# Mutating a minibinder against Rhizophagus MATA-HMG

The binder covered a mostly helical surface of MATA-HMG from Rhizophagus, where acidic side chains gave way to methionine, aromatic rings and arginines, with a leucine-bearing patch alongside. Its 71 residues formed two helices that met this surface. All structures and outcomes here were predicted by computation, and none was measured.

Target sequence: MDSRERVAQLLYANVQNNANPNPPAVTAALNQVQPLAPPTLTPLDLLTANIINYRNWQQFDGMKVYKYACMLRAQNQRLSYPFHTITHIAVQLWNNSEPDNIKQVYRDIAEETARMYEFHHRRMNNN

Starting binder, the first incumbent: SKKKKKLKKELKKLRNESFQTLLKKARKLYKKFRKKGGGNREKLRVATRKVIKDQDKIYDKKKKKIIKKYK

Predicted starting complex, target first:
């Protein structure tokens, strides 16, 4: 079993028991994938990356921006975790590790991105 | 129906032009933010919202003119 698959299995198991400390392999993965503060992402970055689309723009939230930030962090470090592992790491970090003021930055970015997207696309749904 | 079709075409053109103007303004703003190494995020957020709000007003003014033209 690949060590990265093992980390995914440990993350799934550990979600049900938040009171216990994470195993060292999980802690290492969380630290590797966590985006650096302060966030430097802009709404233009998200529009360019096609993260926001006609299906999700009304529900585009800080978690979606944060998942993308985690994916970029992993990509920049050339980590070879599977996409679903990075997604689970991002959820763990968002729920358990990121302070509220940082979360709010990601929520603000998401809102601003959605407003830019709406500016362009809301009229496509008006007959 | 010909009038309605021309109206739709002109509104689509306005929408696209207005969005390209918004992106142009945003690029200038975000380039400055990155040059400062990601400095004051709050200032960026306020400036971004103002750019969007101002462009929305310009778009609405132009849209009203186009609609009036075809009444």
């Amino acid at each position: 079993m690949d060590s990265r698959e093992r980390v995914a299995q440990l993350l799934y198991a550990n979600v049900q028991n938040n009171a216990n400390p994470n195993p060292p392999a999980v802690t290492a993965a969380l630290n590797q994938v966590q985006p650096l503060a302060p966030p430097t992402l802009t709404p233009l970055d998200l529009l360019t990356a096609n993260i926001i689309n006609y299906r999700n723009w009304q529900q585009f939230d800080g978690m979606k921006v944060y998942k993308y930030a985690c994916m970029l962090r992993a990509q920049n470090q050339r980590l070879s975790y599977p996409f679903h592992t990075i997604t689970h790491i991002a959820v763990q970090l968002w729920n358990n590790s990121e302070p509220d003021n940082i979360k709010q930055v990601y929520r603000d970015i998401a809102e601003e991105t959605a407003r830019m997207y709406e500016f362009h696309h809301r009229r496509m749904n008006n007959n | 129906s010909k009038k309605k079709k021309k109206l739709k075409k002109e509104l689509k053109k306005l929408r696209n032009e207005s969005f390209q103007t918004l992106l142009k303004k945003a690029r200038k703003l975000y380039k400055k933010f990155r040059k400062k190494g990601g400095g004051n995020r709050e200032k960026l957020r306020v400036a971004t919202r103002k750019v969007i709000k101002d462009q929305d007003k310009i778009y609405d003014k132009k849209k009203k003119k186009i609609i009036k033209k075809y009444k």

## 1. F33H

Binder Phe33, on helix 1, rested against target Thr40 and Thr42. What F33H did to predicted binding was weaken it, and the incumbent stayed. The mutant could not be placed reliably; perhaps the more polar ring suited the threonine methyl groups less well.

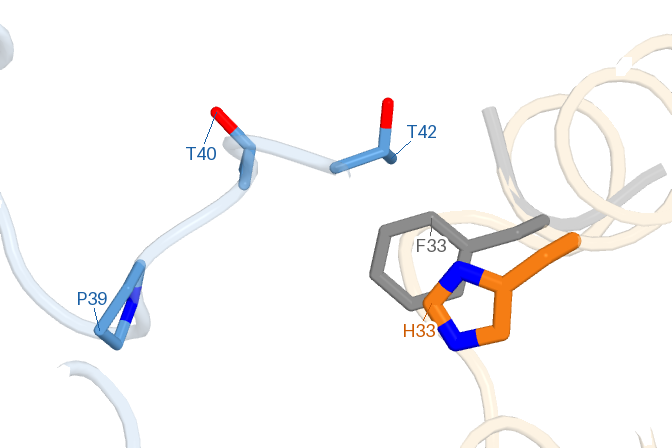
F33H near target Pro39, Thr40 and Thr42, with the old side chain gray, the new one orange and target residues blue. Here and below, any dashes link polar atoms that lie close in one sampled model; the text goes by what most predictions agree on, which may be fewer bonds.

## 2. L23S

Binder Leu23, on helix 1, only grazed target Leu44 and Leu47. With L23S in place, the binder was predicted to bind far worse, so leucine stayed. No dependable binding mode emerged. Small, polar serine may have left the hydrophobic patch exposed or destabilized the binder's helix.

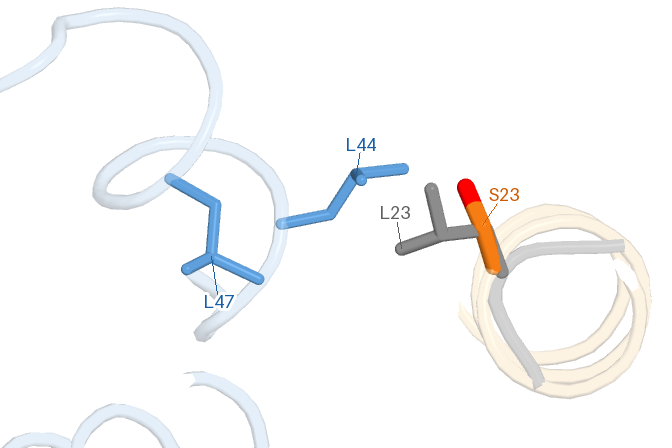
L23S overlaid on the incumbent's pose, beside target Leu44 and Leu47.

## 3. R49F

Binder Arg49, on helix 2, formed salt bridges with target Glu111 and Glu112. R49F pushed modelled binding sharply upward, and the mutant became the incumbent. Phe49 lay against both glutamates and target Arg115, while binder Arg45 picked up a bridge to Glu111. The ring probably covered the nonpolar stems of these charged residues while its neighbor preserved the charge pairing.

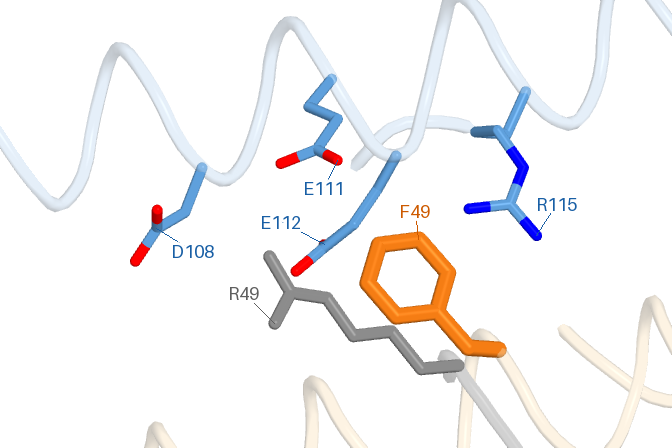
R49F among target Asp108, Glu111, Glu112 and Arg115.

## 4. R34M/R45Y/F49H

Binder Arg34 brushed target Thr40, Thr42 and Asp45; binder Arg45 bridged to target Asp108 and Glu111; and binder Phe49 covered target Glu111, Glu112 and Arg115. The predicted call on R34M/R45Y/F49H was greatly reduced binding, and the incumbent held. The complex was uncertain. Lost salt bridges and a more polar ring were both possible causes.

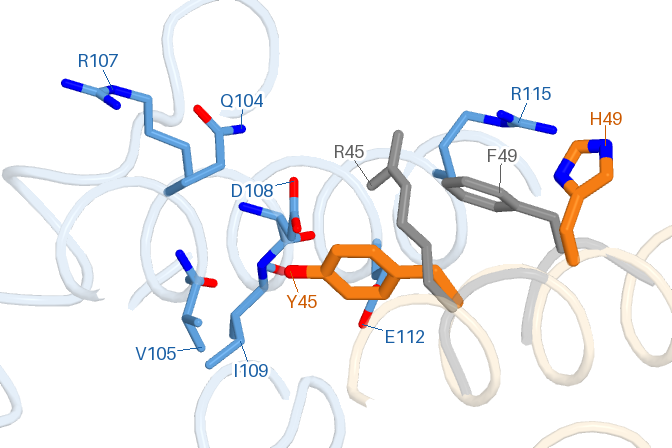
R45Y/F49H overlaid on the incumbent's pose, near target Asp108, Ile109, Glu112 and Arg115.

## 5. L23W/D56N/Y59V

Binder Leu23 touched target Leu44. On helix 2, binder Asp56 met target Phe119 and paired with Arg122 and Arg123, and binder Tyr59 leaned on that last arginine. In silico, L23W/D56N/Y59V lowered expected affinity steeply and was dropped. Without a trustworthy structure, crowding by tryptophan, lost charge and lost aromatic contact all remained candidate explanations.

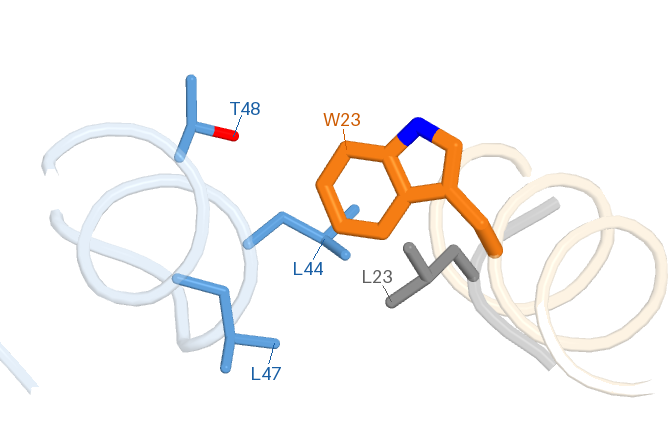
L23W overlaid on the incumbent's pose, beside target Leu44, Leu47 and Thr48.

## 6. F19H/R34N

Binder Phe19, on helix 1, sat against target Phe119 and His120, while binder Arg34 skimmed target Thr40, Thr42 and Asp45. The thing to know about F19H/R34N was that it greatly weakened the computed interaction, leaving the incumbent in place. Its placement was unresolved. Histidine may have disrupted the aromatic cluster, though neither mutation was tested alone.

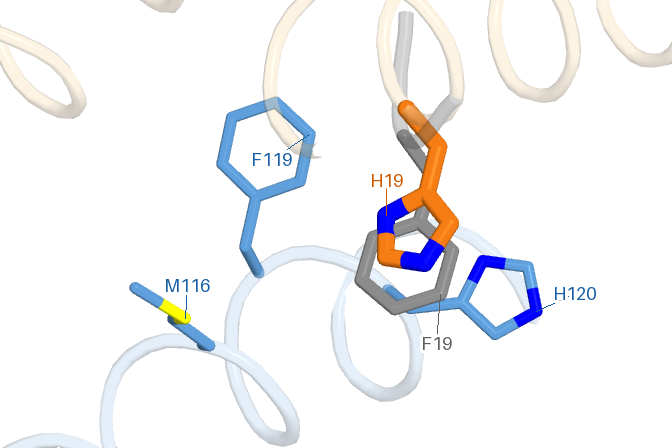
F19H overlaid on the incumbent's pose, near target Met116, Phe119 and His120.

## 7. L22Q/R41K

Binder Leu22, on helix 1, contacted target Met116 and Phe119; binder Arg41, on helix 2, paired with target Glu112. What L22Q/R41K did to predicted binding was weaken it severely, and it was discarded. No clear arrangement emerged. Glutamine may have been too polar for its site, and lysine, although still positive, lacked arginine's broad hydrogen-bonding group.

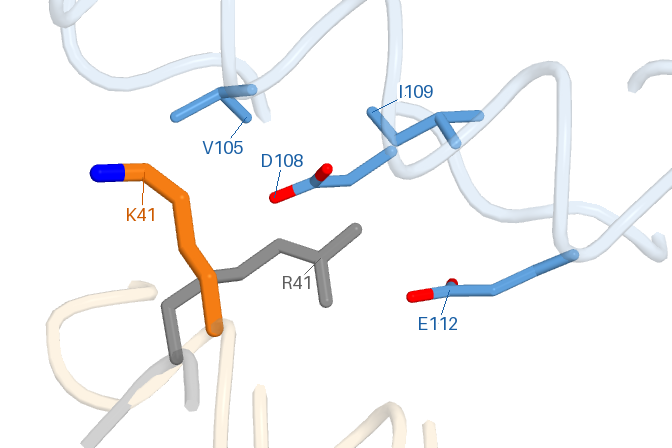
R41K overlaid on the incumbent's pose, near target Val105, Asp108, Ile109 and Glu112.

## 8. D56M

Binder Asp56 touched target Phe119 and bridged to target Arg122 and Arg123. With D56M in place, the binder was expected to bind worse, so the incumbent remained. Met56 kept the Phe119 contact but lost the bridges. Binder Tyr59 gained contact with Phe119 as binder Phe19 lost it, and binder Arg45 gained a hydrogen bond to the target's Asp108 backbone. These gains apparently could not replace the negative charge.

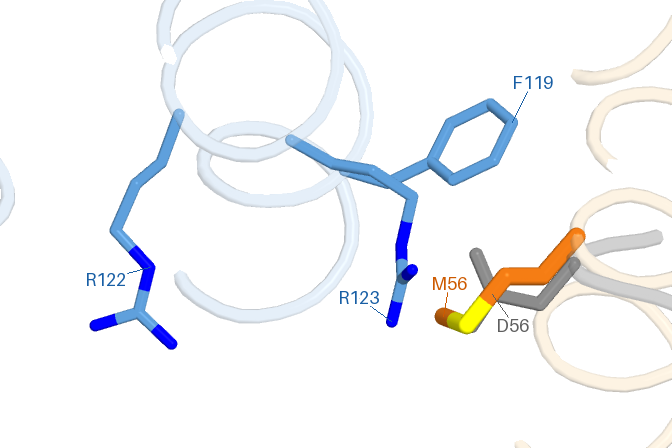
D56M beside target Phe119, Arg122 and Arg123.

## 9. K32A

Binder Lys32, on helix 1, had no lasting contact with the target. K32A pushed computed binding upward and was carried forward. Ala32 also stayed off the interface, but binder Phe33 gained contact with target Thr42, and binder Arg45 hydrogen-bonded to the target's Asp108 backbone. The effect was presumably indirect, perhaps through alanine's preference for helices.

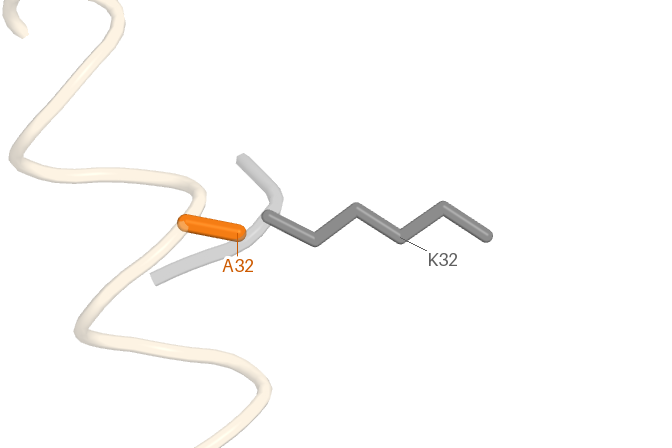
K32A, with no target residue close enough to draw.

## 10. K8Q

Binder Lys8, early in helix 1, made no persistent target contact. The predicted call on K8Q was reduced binding, and lysine stayed. Gln8 made none either, and binder Arg45 lost its hydrogen bond to the target's Asp108 backbone. The contacts did not explain this distant effect.

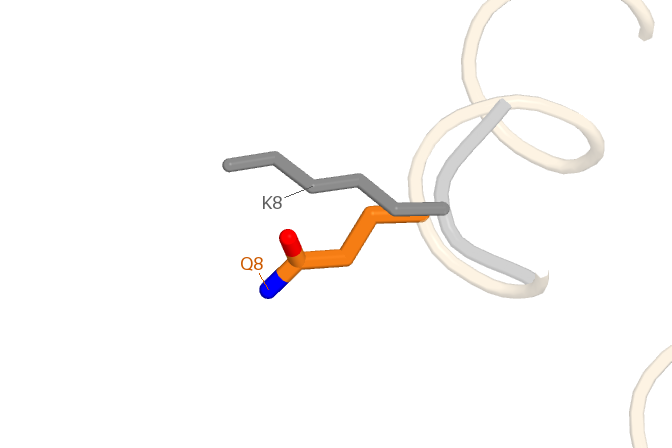
K8Q, with no target residue near enough to show.

## 11. F19P/I52R

Binder Phe19 met target Phe119 and His120, and binder Ile52, on helix 2, nestled against target Arg115 and Met116. In silico, F19P/I52R lowered expected affinity drastically and was set aside. The mutant had no reliable docked position. Proline could have broken helix 1, and the new arginine could have repelled target Arg115.

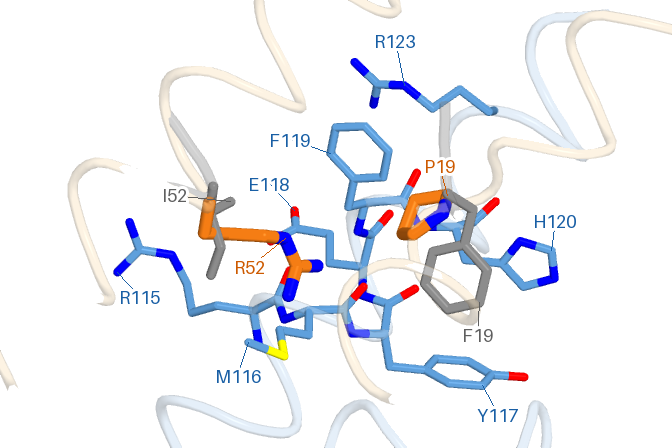
F19P/I52R overlaid on the incumbent's pose, near target Arg115, Met116, Phe119 and His120.

## 12. R41N/D56N

Binder Arg41 now hydrogen-bonded to the target's Leu41 backbone and lay along target Val105 and Ile109. Binder Asp56 still paired with target Arg122 and Arg123. The main point about R41N/D56N was that it greatly weakened the modelled interaction, so the incumbent stood. The geometry was uncertain, but asparagine plausibly lacked the reach of one residue and the charge of the other.

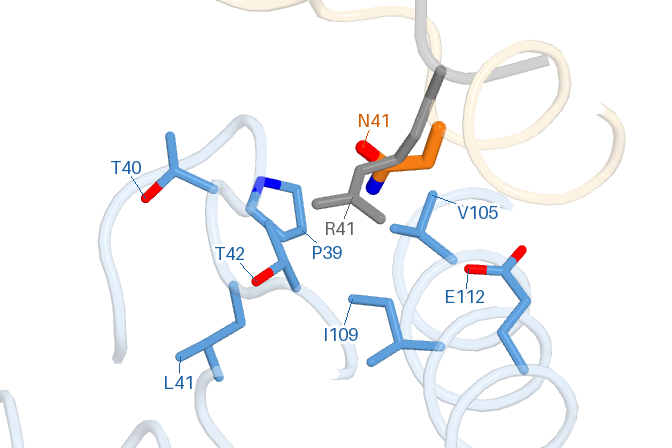
R41N overlaid on the incumbent's pose, near target Leu41, Val105, Ile109 and Glu112.

## 13. R34S/D56P

Binder Arg34 formed a salt bridge with target Asp45, as binder Asp56 did with target Arg122 and Arg123. What R34S/D56P did to predicted binding was weaken it sharply, and neither mutation was kept. New contacts could not be assigned with confidence. Both charges were gone, and proline may also have distorted helix 2.

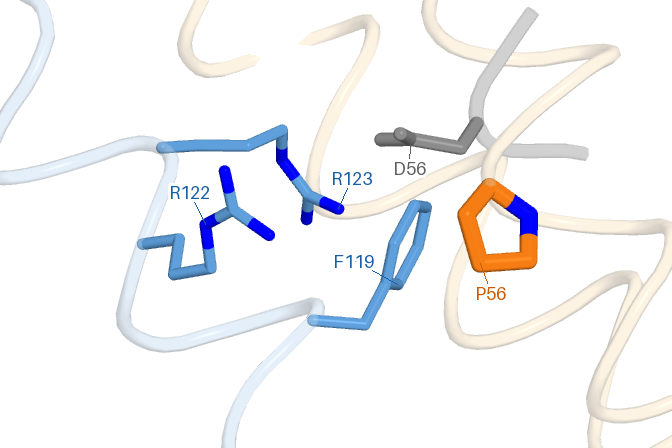
D56P beside target Phe119, Arg122 and Arg123.

## 14. E42K/T48V/D56E

On the binder's helix 2, Glu42 had no regular target partner, Thr48 touched target Glu112, and Asp56 bridged to target Arg122 and Arg123. With E42K/T48V/D56E in place, the binder was predicted to bind better and became the incumbent.

Lys42 remained unengaged and Val48 kept threonine's contact, while Glu56 bridged to target Arg115 and lay against target Phe119 and Arg123. Binder Tyr30 and Arg41 gained polar bonds to target Glu112, and binder Leu23 met target Leu44, though binder Arg15, Ala26 and Phe33 lost some contact. A longer acidic side chain may have fitted better among the target's arginines, but no mutation could be credited alone.

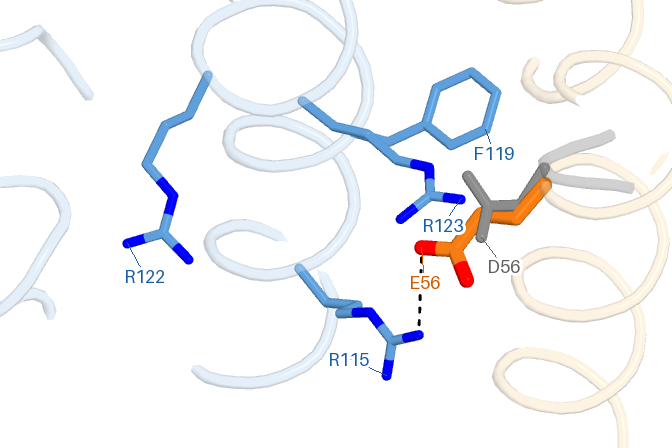
D56E among target Arg115, Phe119, Arg122 and Arg123.

## 15. R27L/E56R

Binder Arg27, on helix 1, leaned on target Leu44, and binder Glu56 paired with target Arg115 while touching target Phe119 and Arg123. R27L/E56R pushed modelled binding steeply downward, and the incumbent held. Leu27 kept the Leu44 contact. Arg56 still touched Phe119 and Arg123, but lost the bridge and put positive charge beside Arg123, while binder Tyr30 slipped off target Met116. Repulsion was the likeliest cause, although the mutations were not separated.

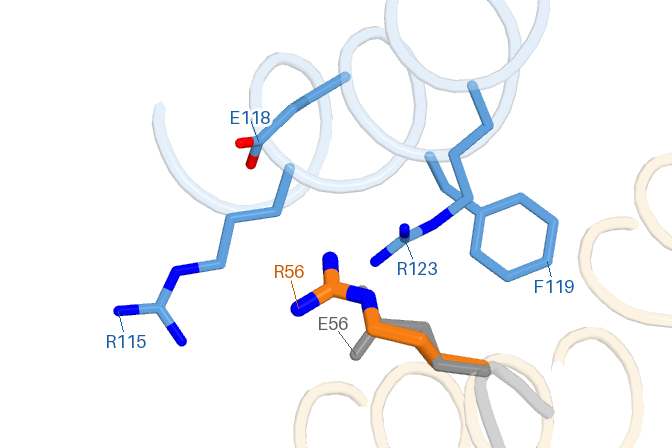
E56R among target Arg115, Glu118, Phe119 and Arg123.

## 16. R15A/N16Y

On helix 1, binder Arg15 contacted target His120 and Met124 and hydrogen-bonded to target Asn125, while binder Asn16 grazed His120. The predicted call on R15A/N16Y was enhanced binding, making this mutant the incumbent. Ala15 tucked against target Arg123 and Met124, Tyr16 just reached Met124, and binder Phe19 gained contact with target Met116. Removing a bulky positive residue near Arg123 may have let the helix settle, though tyrosine's share was unknown.

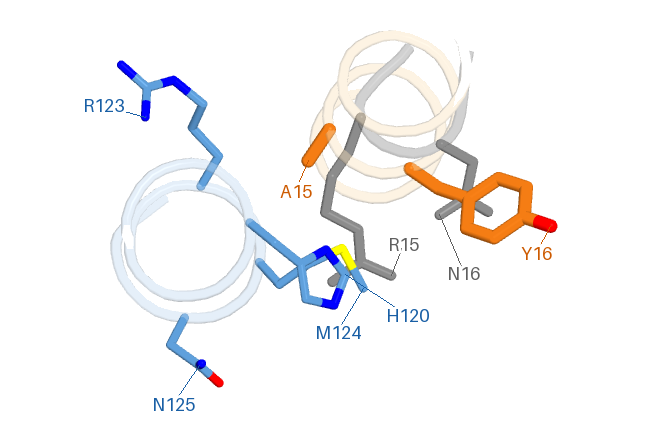
R15A/N16Y beside target His120, Arg123, Met124 and Asn125.

## The final design and what the target favored

The best design carried R15A/N16Y/K32A/E42K/T48V/R49F/D56E. It had a confidently modelled interface and was predicted to bind far better than the starting binder.

Final sequence: SKKKKKLKKELKKLAYESFQTLLKKARKLYKAFRKKGGGNRKKLRVAVFKVIKDQEKIYDKKKKKIIKKYK

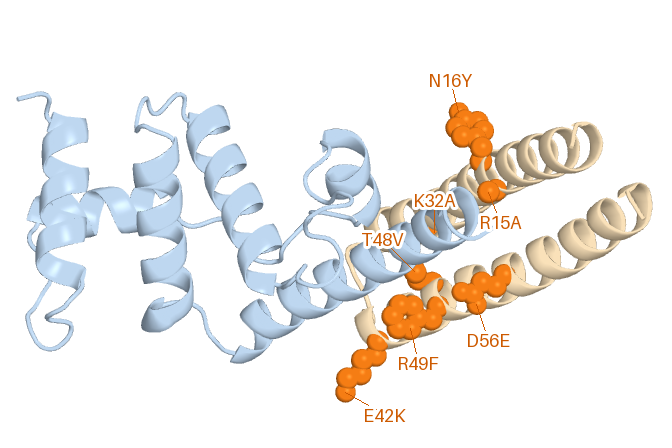
The final complex, with the target pale blue, the binder pale orange and side chains that differ from the start as orange spheres.

The predictions favored a hydrophobic center, with binder Phe19, Leu22 and Ile52 over target Met116 and Phe119, and binder Leu23 against target Leu44. They strongly preferred phenylalanine to arginine at binder position 49, despite its charged surroundings. Binder Tyr30 and Tyr59 added aromatic contacts, though neither was tested alone.

Around that center they favored complementary charges: arginines at binder positions 41 and 45 facing target Asp108, Glu111 and Glu112, and an acidic residue at binder position 56 facing the target's arginines. Alanine was favored at binder position 32 and, alongside Tyr16, at 15.

They disfavored serine at binder position 23, histidine at 33, glutamine at 8, and every mutant that removed the negative charge at 56. Helix prolines and polar replacements in the hydrophobic center also fared poorly, although these were only tried in combination with other mutations.